The target is a bacterial DUF3299 domain-containing protein.

Target sequence: MRKLAVLISCVFLSLAVHAQKNSYKGFPSLVWPKLYDIEFVKSTDKLGEYDKPVFSAAAKSLNGKTVTLPGYIVPFENGMKSSHLMLSSMPLNACFFCGVGGPESVIEVFLTKEIAYTDKPMEVKGVLKLNDKDPDKMIYILEKAEITGPAEL

Starting minibinder: NEEMERILRLAEEARRRGDKEAFREAAELAIEAYRRQLREGPNEGVRLYTRLLIRFFRRYPKDLEALQ

Modelled complex:
């Protein structure tokens, strides 16, 4: 009993430490946790200091690969179709634009065809690109993307 | 455009002097401008202010996180 309790305790401590590095709490995904594992370092340009992304080895291993991500389409104008949208890993009442989540909680999506807005959570399949160079795009991008259906628990 | 440049300048000046309330105000201006463009319609305006929000998340992700 005492030897088993010690072994269980060591395992739980190890799991707790690992879990604290990743706080993704959404639809089942093997991809979002890898994207959430990110660091930022101070850098400087002519406008001053800014936070530059440092992608994890796990995120880098996905760069250029086709992945599927569940999430919530960030609202755009009612009645308008778009092929360019943001997909949030978090529910929209935790609005990422309001500073609730970091940039690692959102992916910028370029679809192969336009869609109308839906408040249903969706799965999106596309080619993942890590972006530390173009300041006019988010750090995570899905290119040549398609909505494959609703996200399911 | 001039509004986007002003908002980015307000944010950088606030960060440089450590003024968290001024930074919050600049971030709120950016969010409000984006939401205004969503209501007003055409793709060009939405696209421009989406870029403003992207610039905030590219430059100031940790400062935005701290507003929580």
């Amino acid at each position: 009993m005492r030897k088993l309790a010690v072994l269980i305790s060591c395992v739980f401590l190890s799991l707790a430490v690992h879990a604290q590095k990743n706080s993704y709490k959404g639809f089942p995904s093997l991809v979002w946790p890898k994207l959430y594992d990110i660091e930022f370092v101070k850098s400087t340009d002519k406008l001053g200091e800014y936070d530059k992304p440092v992608f994890s080895a796990a995120a880098k291993s996905l760069n250029g690969k086709t992945v599927t991500l569940p999430g919530y389409i960030v609202p755009f104008e009612n009645g308008m179709k778009s092929s360019h949208l943001m997909l949030s890993s978090m529910p929209l009442n935790a609005c990422f634009f309001c500073g609730v989540g970091g940039p690692e909680s959102v992916i910028e999506v370029f679809l192969t065809k336009e869609i109308a807005y839906t408040d249903k959570p969706m799965e999106v399949k596309g080619v993942l690109k890590l972006n530390d160079k173009d300041p006019d795009k988010m750090i995570y991008i899905l290119e040549k993307a398609e909505i494959t259906g609703p996200a399911e628990l | 455009n001039e509004e986007m440049e002003r908002i980015l300048r307000l944010a950088e000046e606030a960060r440089r002097r450590g003024d968290k309330e001024a930074f919050r105000e600049a971030a709120e201006l950016a969010i409000e401008a984006y939401r205004r463009q969503l209501r007003e319609g055409p793709n060009e305006g939405v696209r421009l202010y989406t870029r403003l929000l992207i610039r905030f998340f590219r430059r100031y992700p940790k400062d935005l996180e701290a507003l929580q």

All structures and binding effects described here come from computer prediction, not from laboratory measurement.

What does R15Y/R58T do to the starting design, our first reference? The binder's R15, in helix 1, hydrogen-bonds to the backbone of target E49. Its R58, in helix 3, bonds to the backbone of target D134 and K137 and lies against P135, M138 and I139.

Prediction: The variant is a poorer predicted binder. Y15 rests on target L47, and T58 keeps only M138. Losing the backbone hydrogen bonds may be the cost, though either replacement could be responsible.

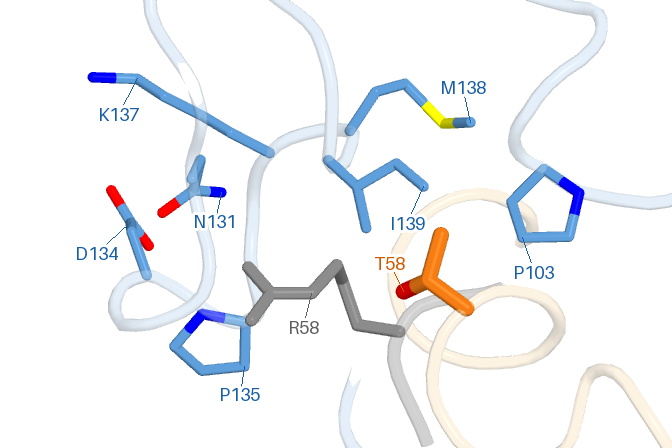
R58T near target D134, K137 and M138, with the old side chain in gray, the new one in orange and target residues in blue. Each close-up shows one of several predicted models, with close polar atoms joined by dashes; the text counts only contacts that most of the models share.

How does P61L fare? The binder's P61, in helix 3, sits against target F40, D51 and P103.

Prediction: It makes a far poorer predicted binder, with no reliable placement on the target. Branched leucine may fit this spot less well than proline's compact ring, but there are no contacts to confirm that.

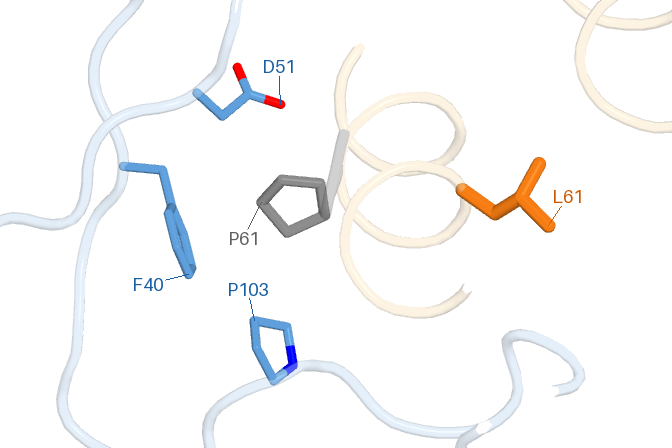
P61L laid onto the reference's pose, beside target F40, D51 and P103.

What about P61N, which puts a small polar side chain at that same spot by target F40, D51 and P103?

Prediction: This is a poorer predicted binder than the reference. N61 touches D51 and P103 and bonds to D51 through its backbone, but it loses F40. An amide is probably a weak partner for that aromatic ring.

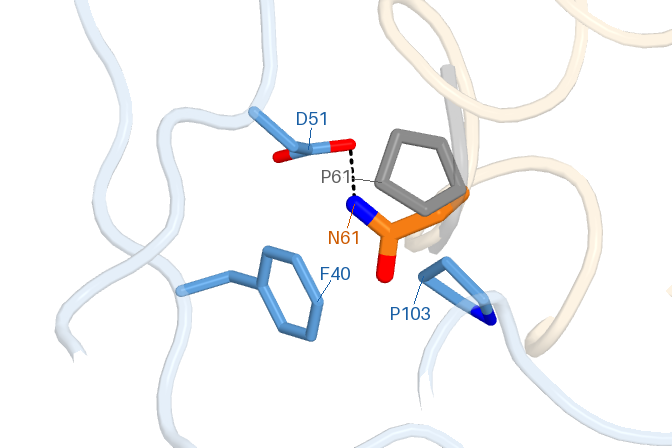
P61N with target F40, D51 and P103.

What happens with G45A? The binder's G45, in helix 3, has no consistent contact with the target.

Prediction: The result is a far better predicted binder, and it becomes the reference. A45 makes no lasting contact either, but binder N43 now bonds to the backbone of target N78, T50 meets target F76, and R55 settles against target D136. Alanine favors a helix much more than flexible glycine does, so it probably steadies the helix carrying these residues.

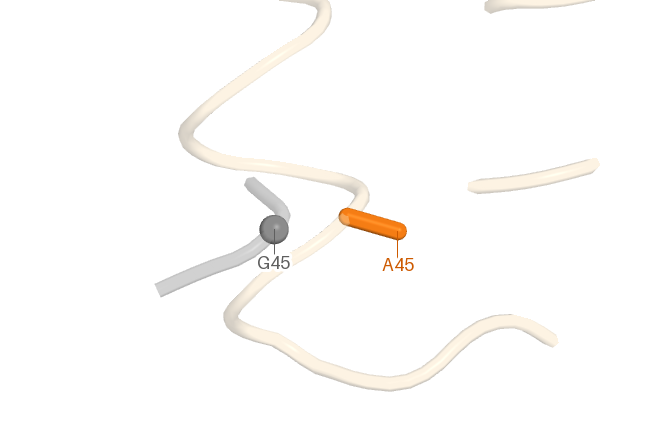
G45A, with no target residue close enough to be drawn.

Next, what comes of R15V/Y60N? In this reference, binder R15 forms a salt bridge with target E49, while Y60, in helix 3, grazes target E49 and D51.

Prediction: The pair gives a far poorer predicted binder, which sits differently on the target. V15 just brushes target L47, N60 stays peripheral, and the binder's I31 and T50 leave target F97 and F76. The missing salt bridge, the missing ring or both may have loosened the original arrangement.

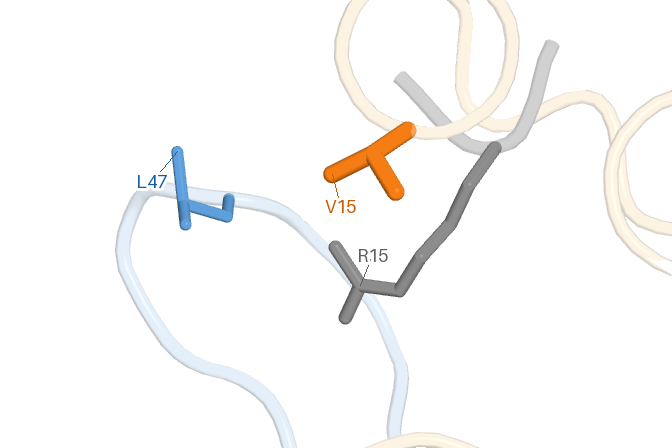
R15V near target L47, with the old binder laid onto the variant's pose.

How does the interface respond to Y34W/R59H? Binder Y34, in helix 2, rests on target C95. Binder R59, in helix 3, pairs with target D45, lies along L47 and Y50, and bonds to the backbone of G48 and D51.

Prediction: No dependable pose emerges, and this is a far poorer predicted binder. Histidine lacks arginine's reach and reliable charge, and tryptophan may crowd its site, but the two effects cannot be separated.

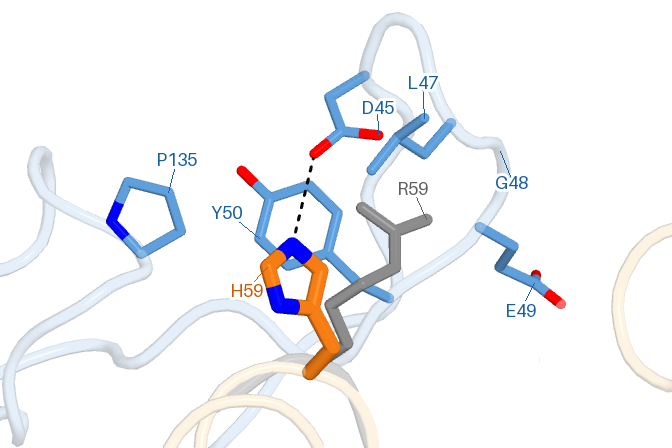
R59H with target D45, L47, G48 and Y50.

What does R58N do alone? The binder's arginine bonds to the backbone of target D134 and K137 and leans on M138 and I139.

Prediction: It is a comparable predicted binder, and the reference stays. N58 gives up the packing but bonds to the backbone of target P135 and K137. This suggests that hydrogen bonding to the loop matters more here than length or charge.

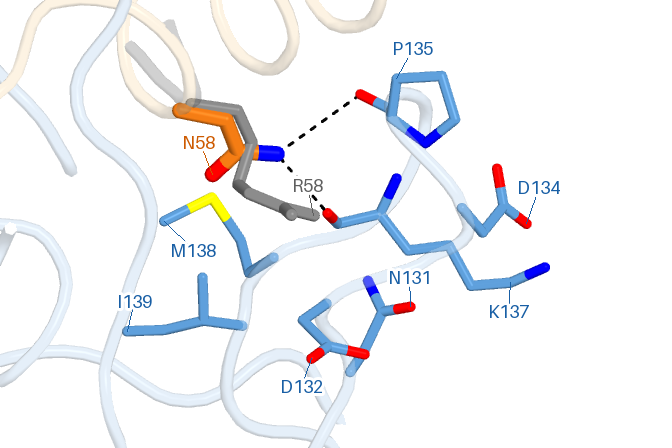
R58N beside target D134, P135, K137 and M138.

And R47Y/R58L? Binder R47, in helix 3, has a salt bridge to target E77, while R58 holds the backbone of target D134 and K137.

Prediction: A far poorer predicted binder results, in a shifted pose. Y47 lies against target F76 and E77, and L58 against K137 and M138. Both trade polar bonds for packing, which apparently does not compensate, though neither can be blamed alone.

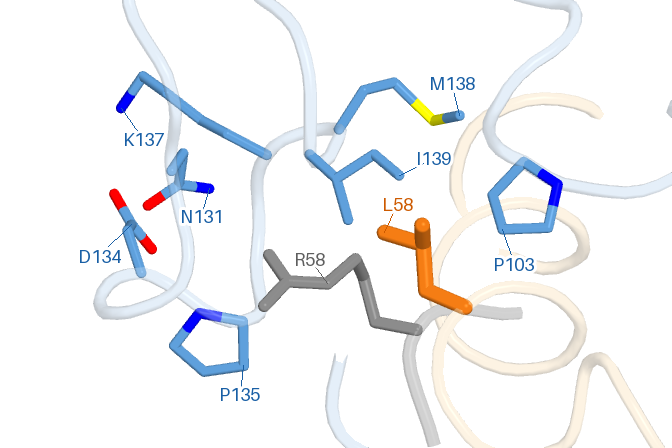
R58L with target D134, K137, M138 and I139.

What follows from the charge reversal R39E? The binder's R39, in helix 2, only skims target N78.

Prediction: The variant is a far poorer predicted binder. E39 has no stable contact, the binder moves, and its links from N43 to target N78 and from T50 to target F76 disappear. Repulsion from the target's acidic E77 is conceivable, but the contacts do not explain so large an effect.

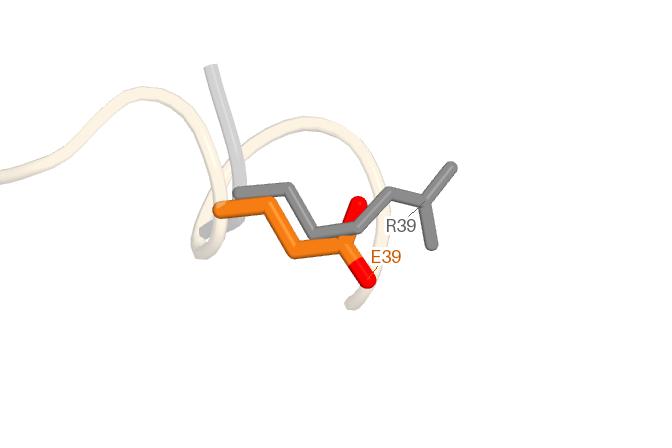
R39E with the old binder laid onto the variant's pose and no target residue near enough to draw.

Where does E65M lead? Binder E65, late in helix 3, hydrogen-bonds to target N22.

Prediction: It is neither a better nor a poorer predicted binder, so the reference is kept. M65 rests on target G102, while binder I31 loses target F97. The bond to N22 seems dispensable, or the new packing offsets it.

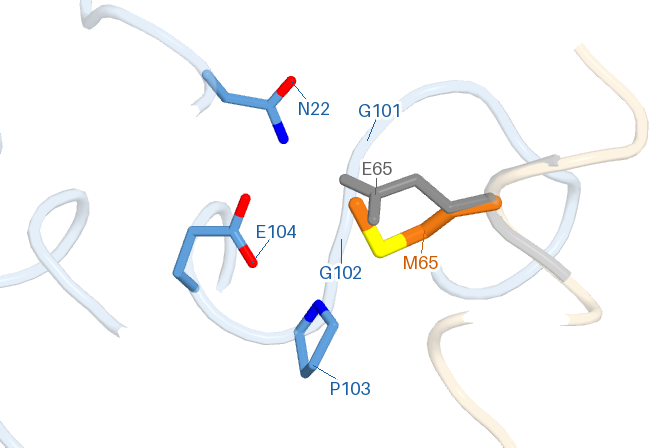
E65M near target N22 and G102.

What about R35M/E65L? Binder R35, in helix 2, lightly touches target N93, C95 and C98, and E65 has its bond to target N22.

Prediction: This is an essentially equivalent predicted binder and is not carried forward. M35 brushes target N93 and C95, and L65 meets G101. Both positions appear to tolerate a nonpolar side chain.

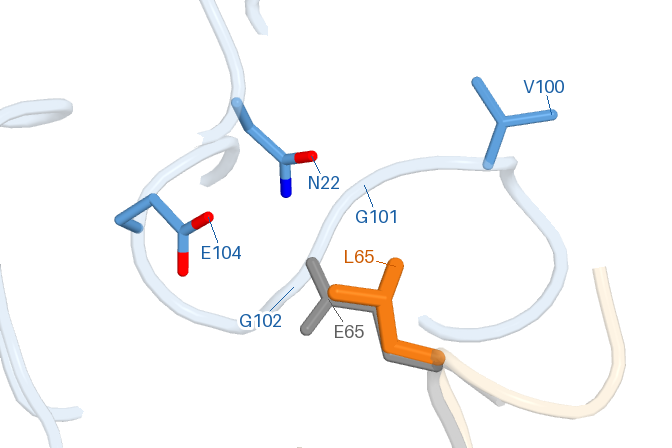
E65L near target N22 and G101.

How does N43E/P61W turn out? Binder N43, in helix 3, touches target E77 and bonds to the backbone of N78. P61 sits against target F40, D51 and P103.

Prediction: This better predicted binder becomes the reference. E43 has no lasting target contact, whereas W61 spreads across target F40, G101, G102 and P103 and bonds through its backbone to D51. Binder L38 also picks up target F76. Glycines leave backbone exposed for a flat ring to cover, so tryptophan is a plausible source of the gain, though it is not tested alone.

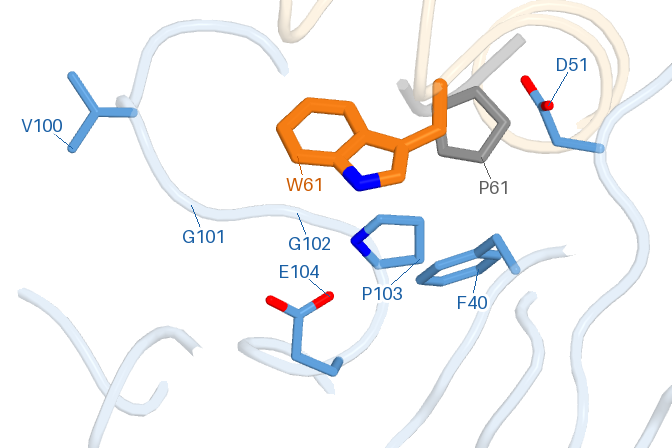
P61W with target F40, D51, G101, G102 and P103.

What is the effect of Y34L/R59I? Binder Y34 now lies against target C95, F96 and F97, while R59 pairs with target D45 and runs along L47 and Y50.

Prediction: It is a far poorer predicted binder, without a trustworthy pose. The replacements remove both an aromatic ring and a salt bridge. As with Y34W/R59H, at least one original residue seems important, but which is unresolved.

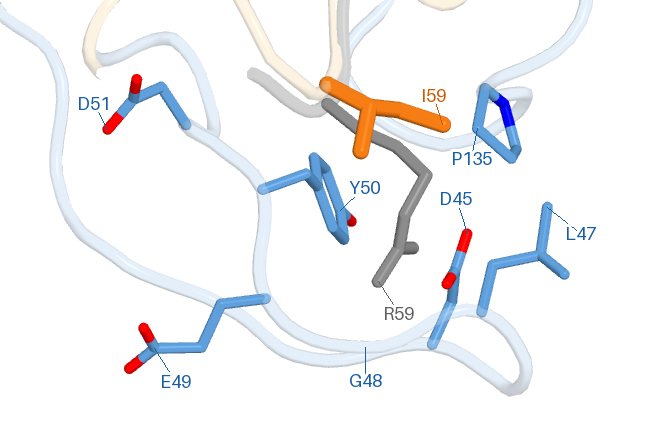
R59I with target D45, L47 and Y50.

What happens with R55Q/W61L? Binder R55, in helix 3, packs against target P135 and D136 and forms a salt bridge with the latter. W61 covers target F40 and G101 through P103.

Prediction: Together they make a far poorer predicted binder. Q55 retains just a hydrogen bond to D136, and L61 keeps F40 and P103 but leaves the glycines. The lost charge pair and the reduced coverage may both contribute.

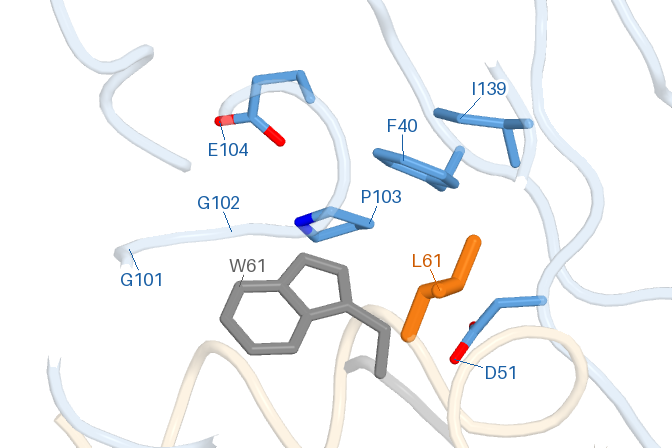
W61L beside target F40, G101, G102 and P103.

How does Y60D fare? The binder's Y60 makes only glancing contact with target E49 and D51.

Prediction: The variant is a far poorer predicted binder and cannot be placed with confidence. Aspartate would bring negative charge near those acidic residues. Since Y60N also belongs to a poorer variant, the ring itself may matter, perhaps by supporting the binder's fold.

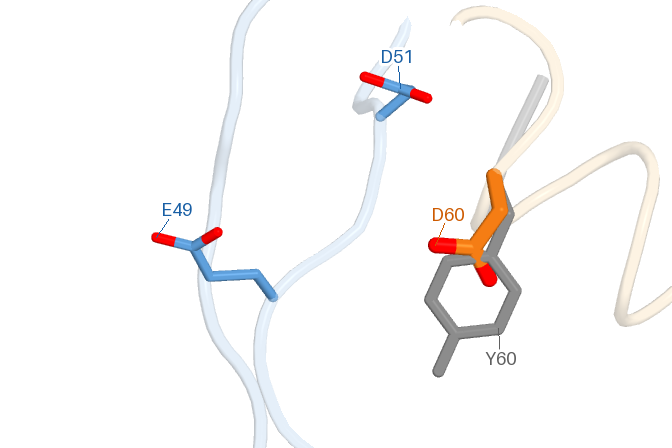
Y60D near target E49 and D51.

What does R55Y do? The binder's arginine rests on target P135 and pairs its charge with D136.

Prediction: It yields a far poorer predicted binder. Y55 finds no steady partner, and binder R51 loses target D136 too, while R15 loses its salt bridge to target E49. This single replacement suggests that the aspartate is best met by a long, positive side chain.

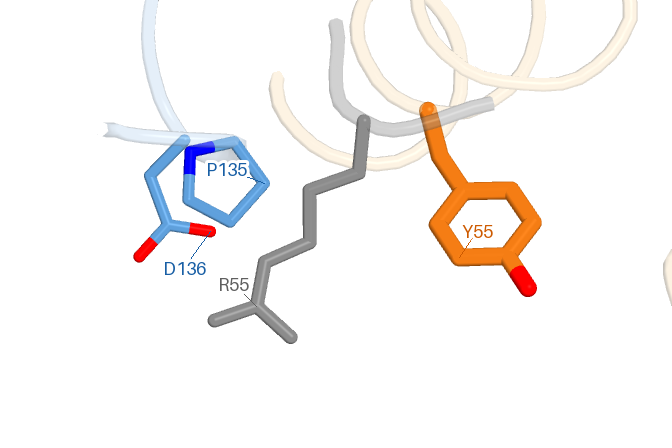
R55Y beside target P135 and D136.

What comes of E43S/W61Y? Binder E43 has no regular target contact, while W61 spans target F40, G101, G102 and P103.

Prediction: Against the reference, this is a poorer predicted binder. S43 bonds to the backbone of target N78, Y61 keeps most of tryptophan's contacts but misses G101, and binder L38 leaves target F76. The smaller ring may cover the site less well, although serine could share the responsibility.

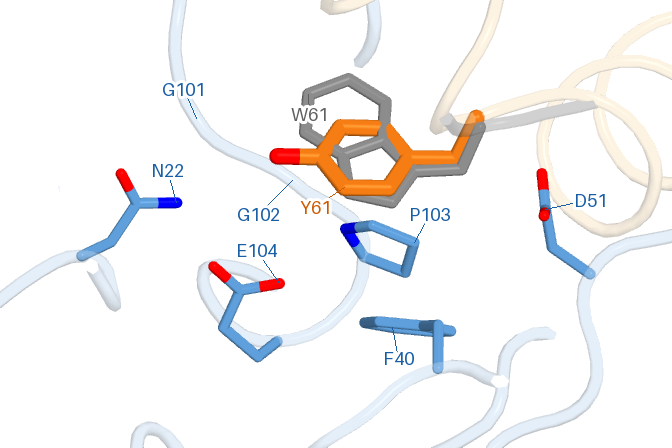
W61Y with target F40, G101, G102 and P103.

And Q37Y/F57Y? Binder Q37, in helix 2, makes no sustained target contact. F57, in helix 3, nestles among target F97, G102, P103 and M138.

Prediction: The combination is a far poorer predicted binder. Y37 stays off the interface, while Y57 bonds to the backbone of target G101 and keeps P103 and M138, but loses F97 and G102. The hydroxyl may pull the ring from its nonpolar seat, though an effect of Y37 cannot be excluded.

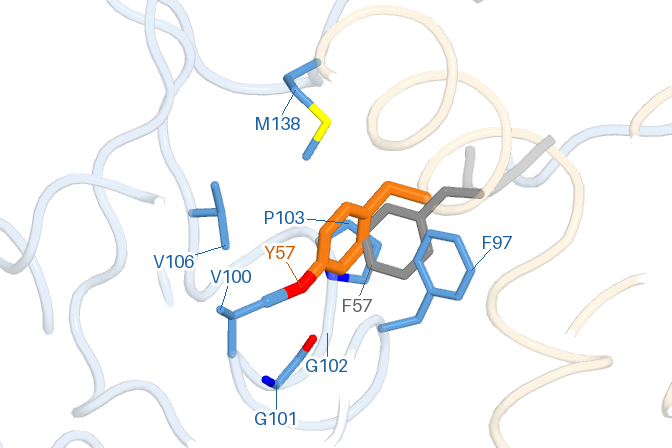
F57Y among target F97, G101, P103 and M138.

What does E40Q/R51Y bring? Binder E40, in helix 2, has no persistent target contact, and R51, in helix 3, lies against target D136.

Prediction: This variant is a far poorer predicted binder, with an altered pose. Neither new residue engages the target steadily, and binder R15 loses its salt bridge to target E49. Removing positive charge near D136 may contribute, but the pair leaves the cause open.

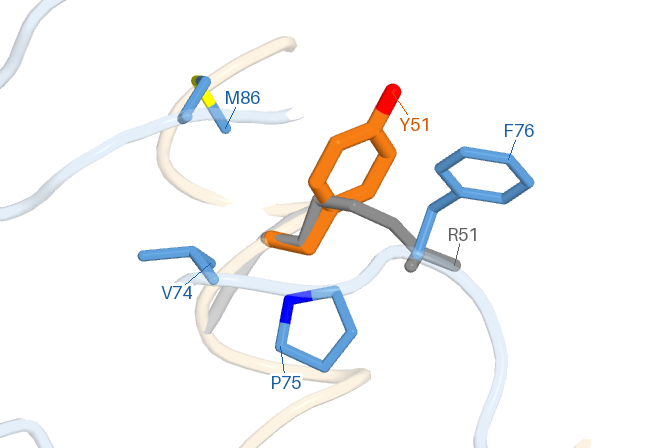
R51Y near target P75, F76 and M86, with the old binder laid onto the variant's pose.

The best design overall carries N43E/G45A/P61W. It is a far better predicted binder than the starting design, and its interface is modelled with confidence.

Final sequence: NEEMERILRLAEEARRRGDKEAFREAAELAIEAYRRQLREGPEEAVRLYTRLLIRFFRRYWKDLEALQ

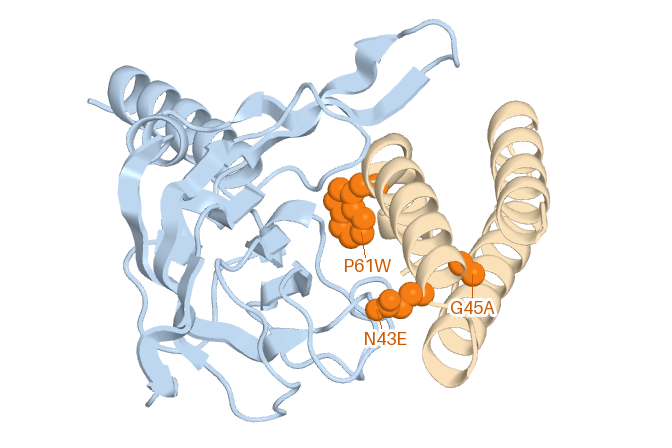
The final complex, with the target in pale blue, the binder in pale orange and the side chains that differ from the start as orange spheres.

For this target, the predictions favor a binder built around a steady helix 3, with alanine rather than glycine at 45. Its nonpolar center uses binder I31, Y34, L53, I54 and F57 against the target's C95 to C98 stretch and M138, with L38, V46 and T50 on target F76. At binder position 61, tryptophan's broad ring over target F40 and G101 through P103 is favored, though it arrives together with E43.

Around that center, the predictions favor arginine at binder 55 for target D136. Less certainly, because they are only replaced in pairs, they favor keeping binder R15 for target E49, R59 for D45, R47 for E77 and R51 near D136. Binder position 58 appears to need a hydrogen-bond donor that reaches the target backbone around K137, and arginine or asparagine serves. Positions 35 and 65 are forgiving.

The predictions argue against acidic residues at binder 39 or 60, leucine or asparagine at 61, tyrosine at 55 and probably at 57, and replacing Y34 and R59 together. They also caution against treating a residue with little target contact as free to change: binder positions 39, 45 and 60 all have large predicted effects.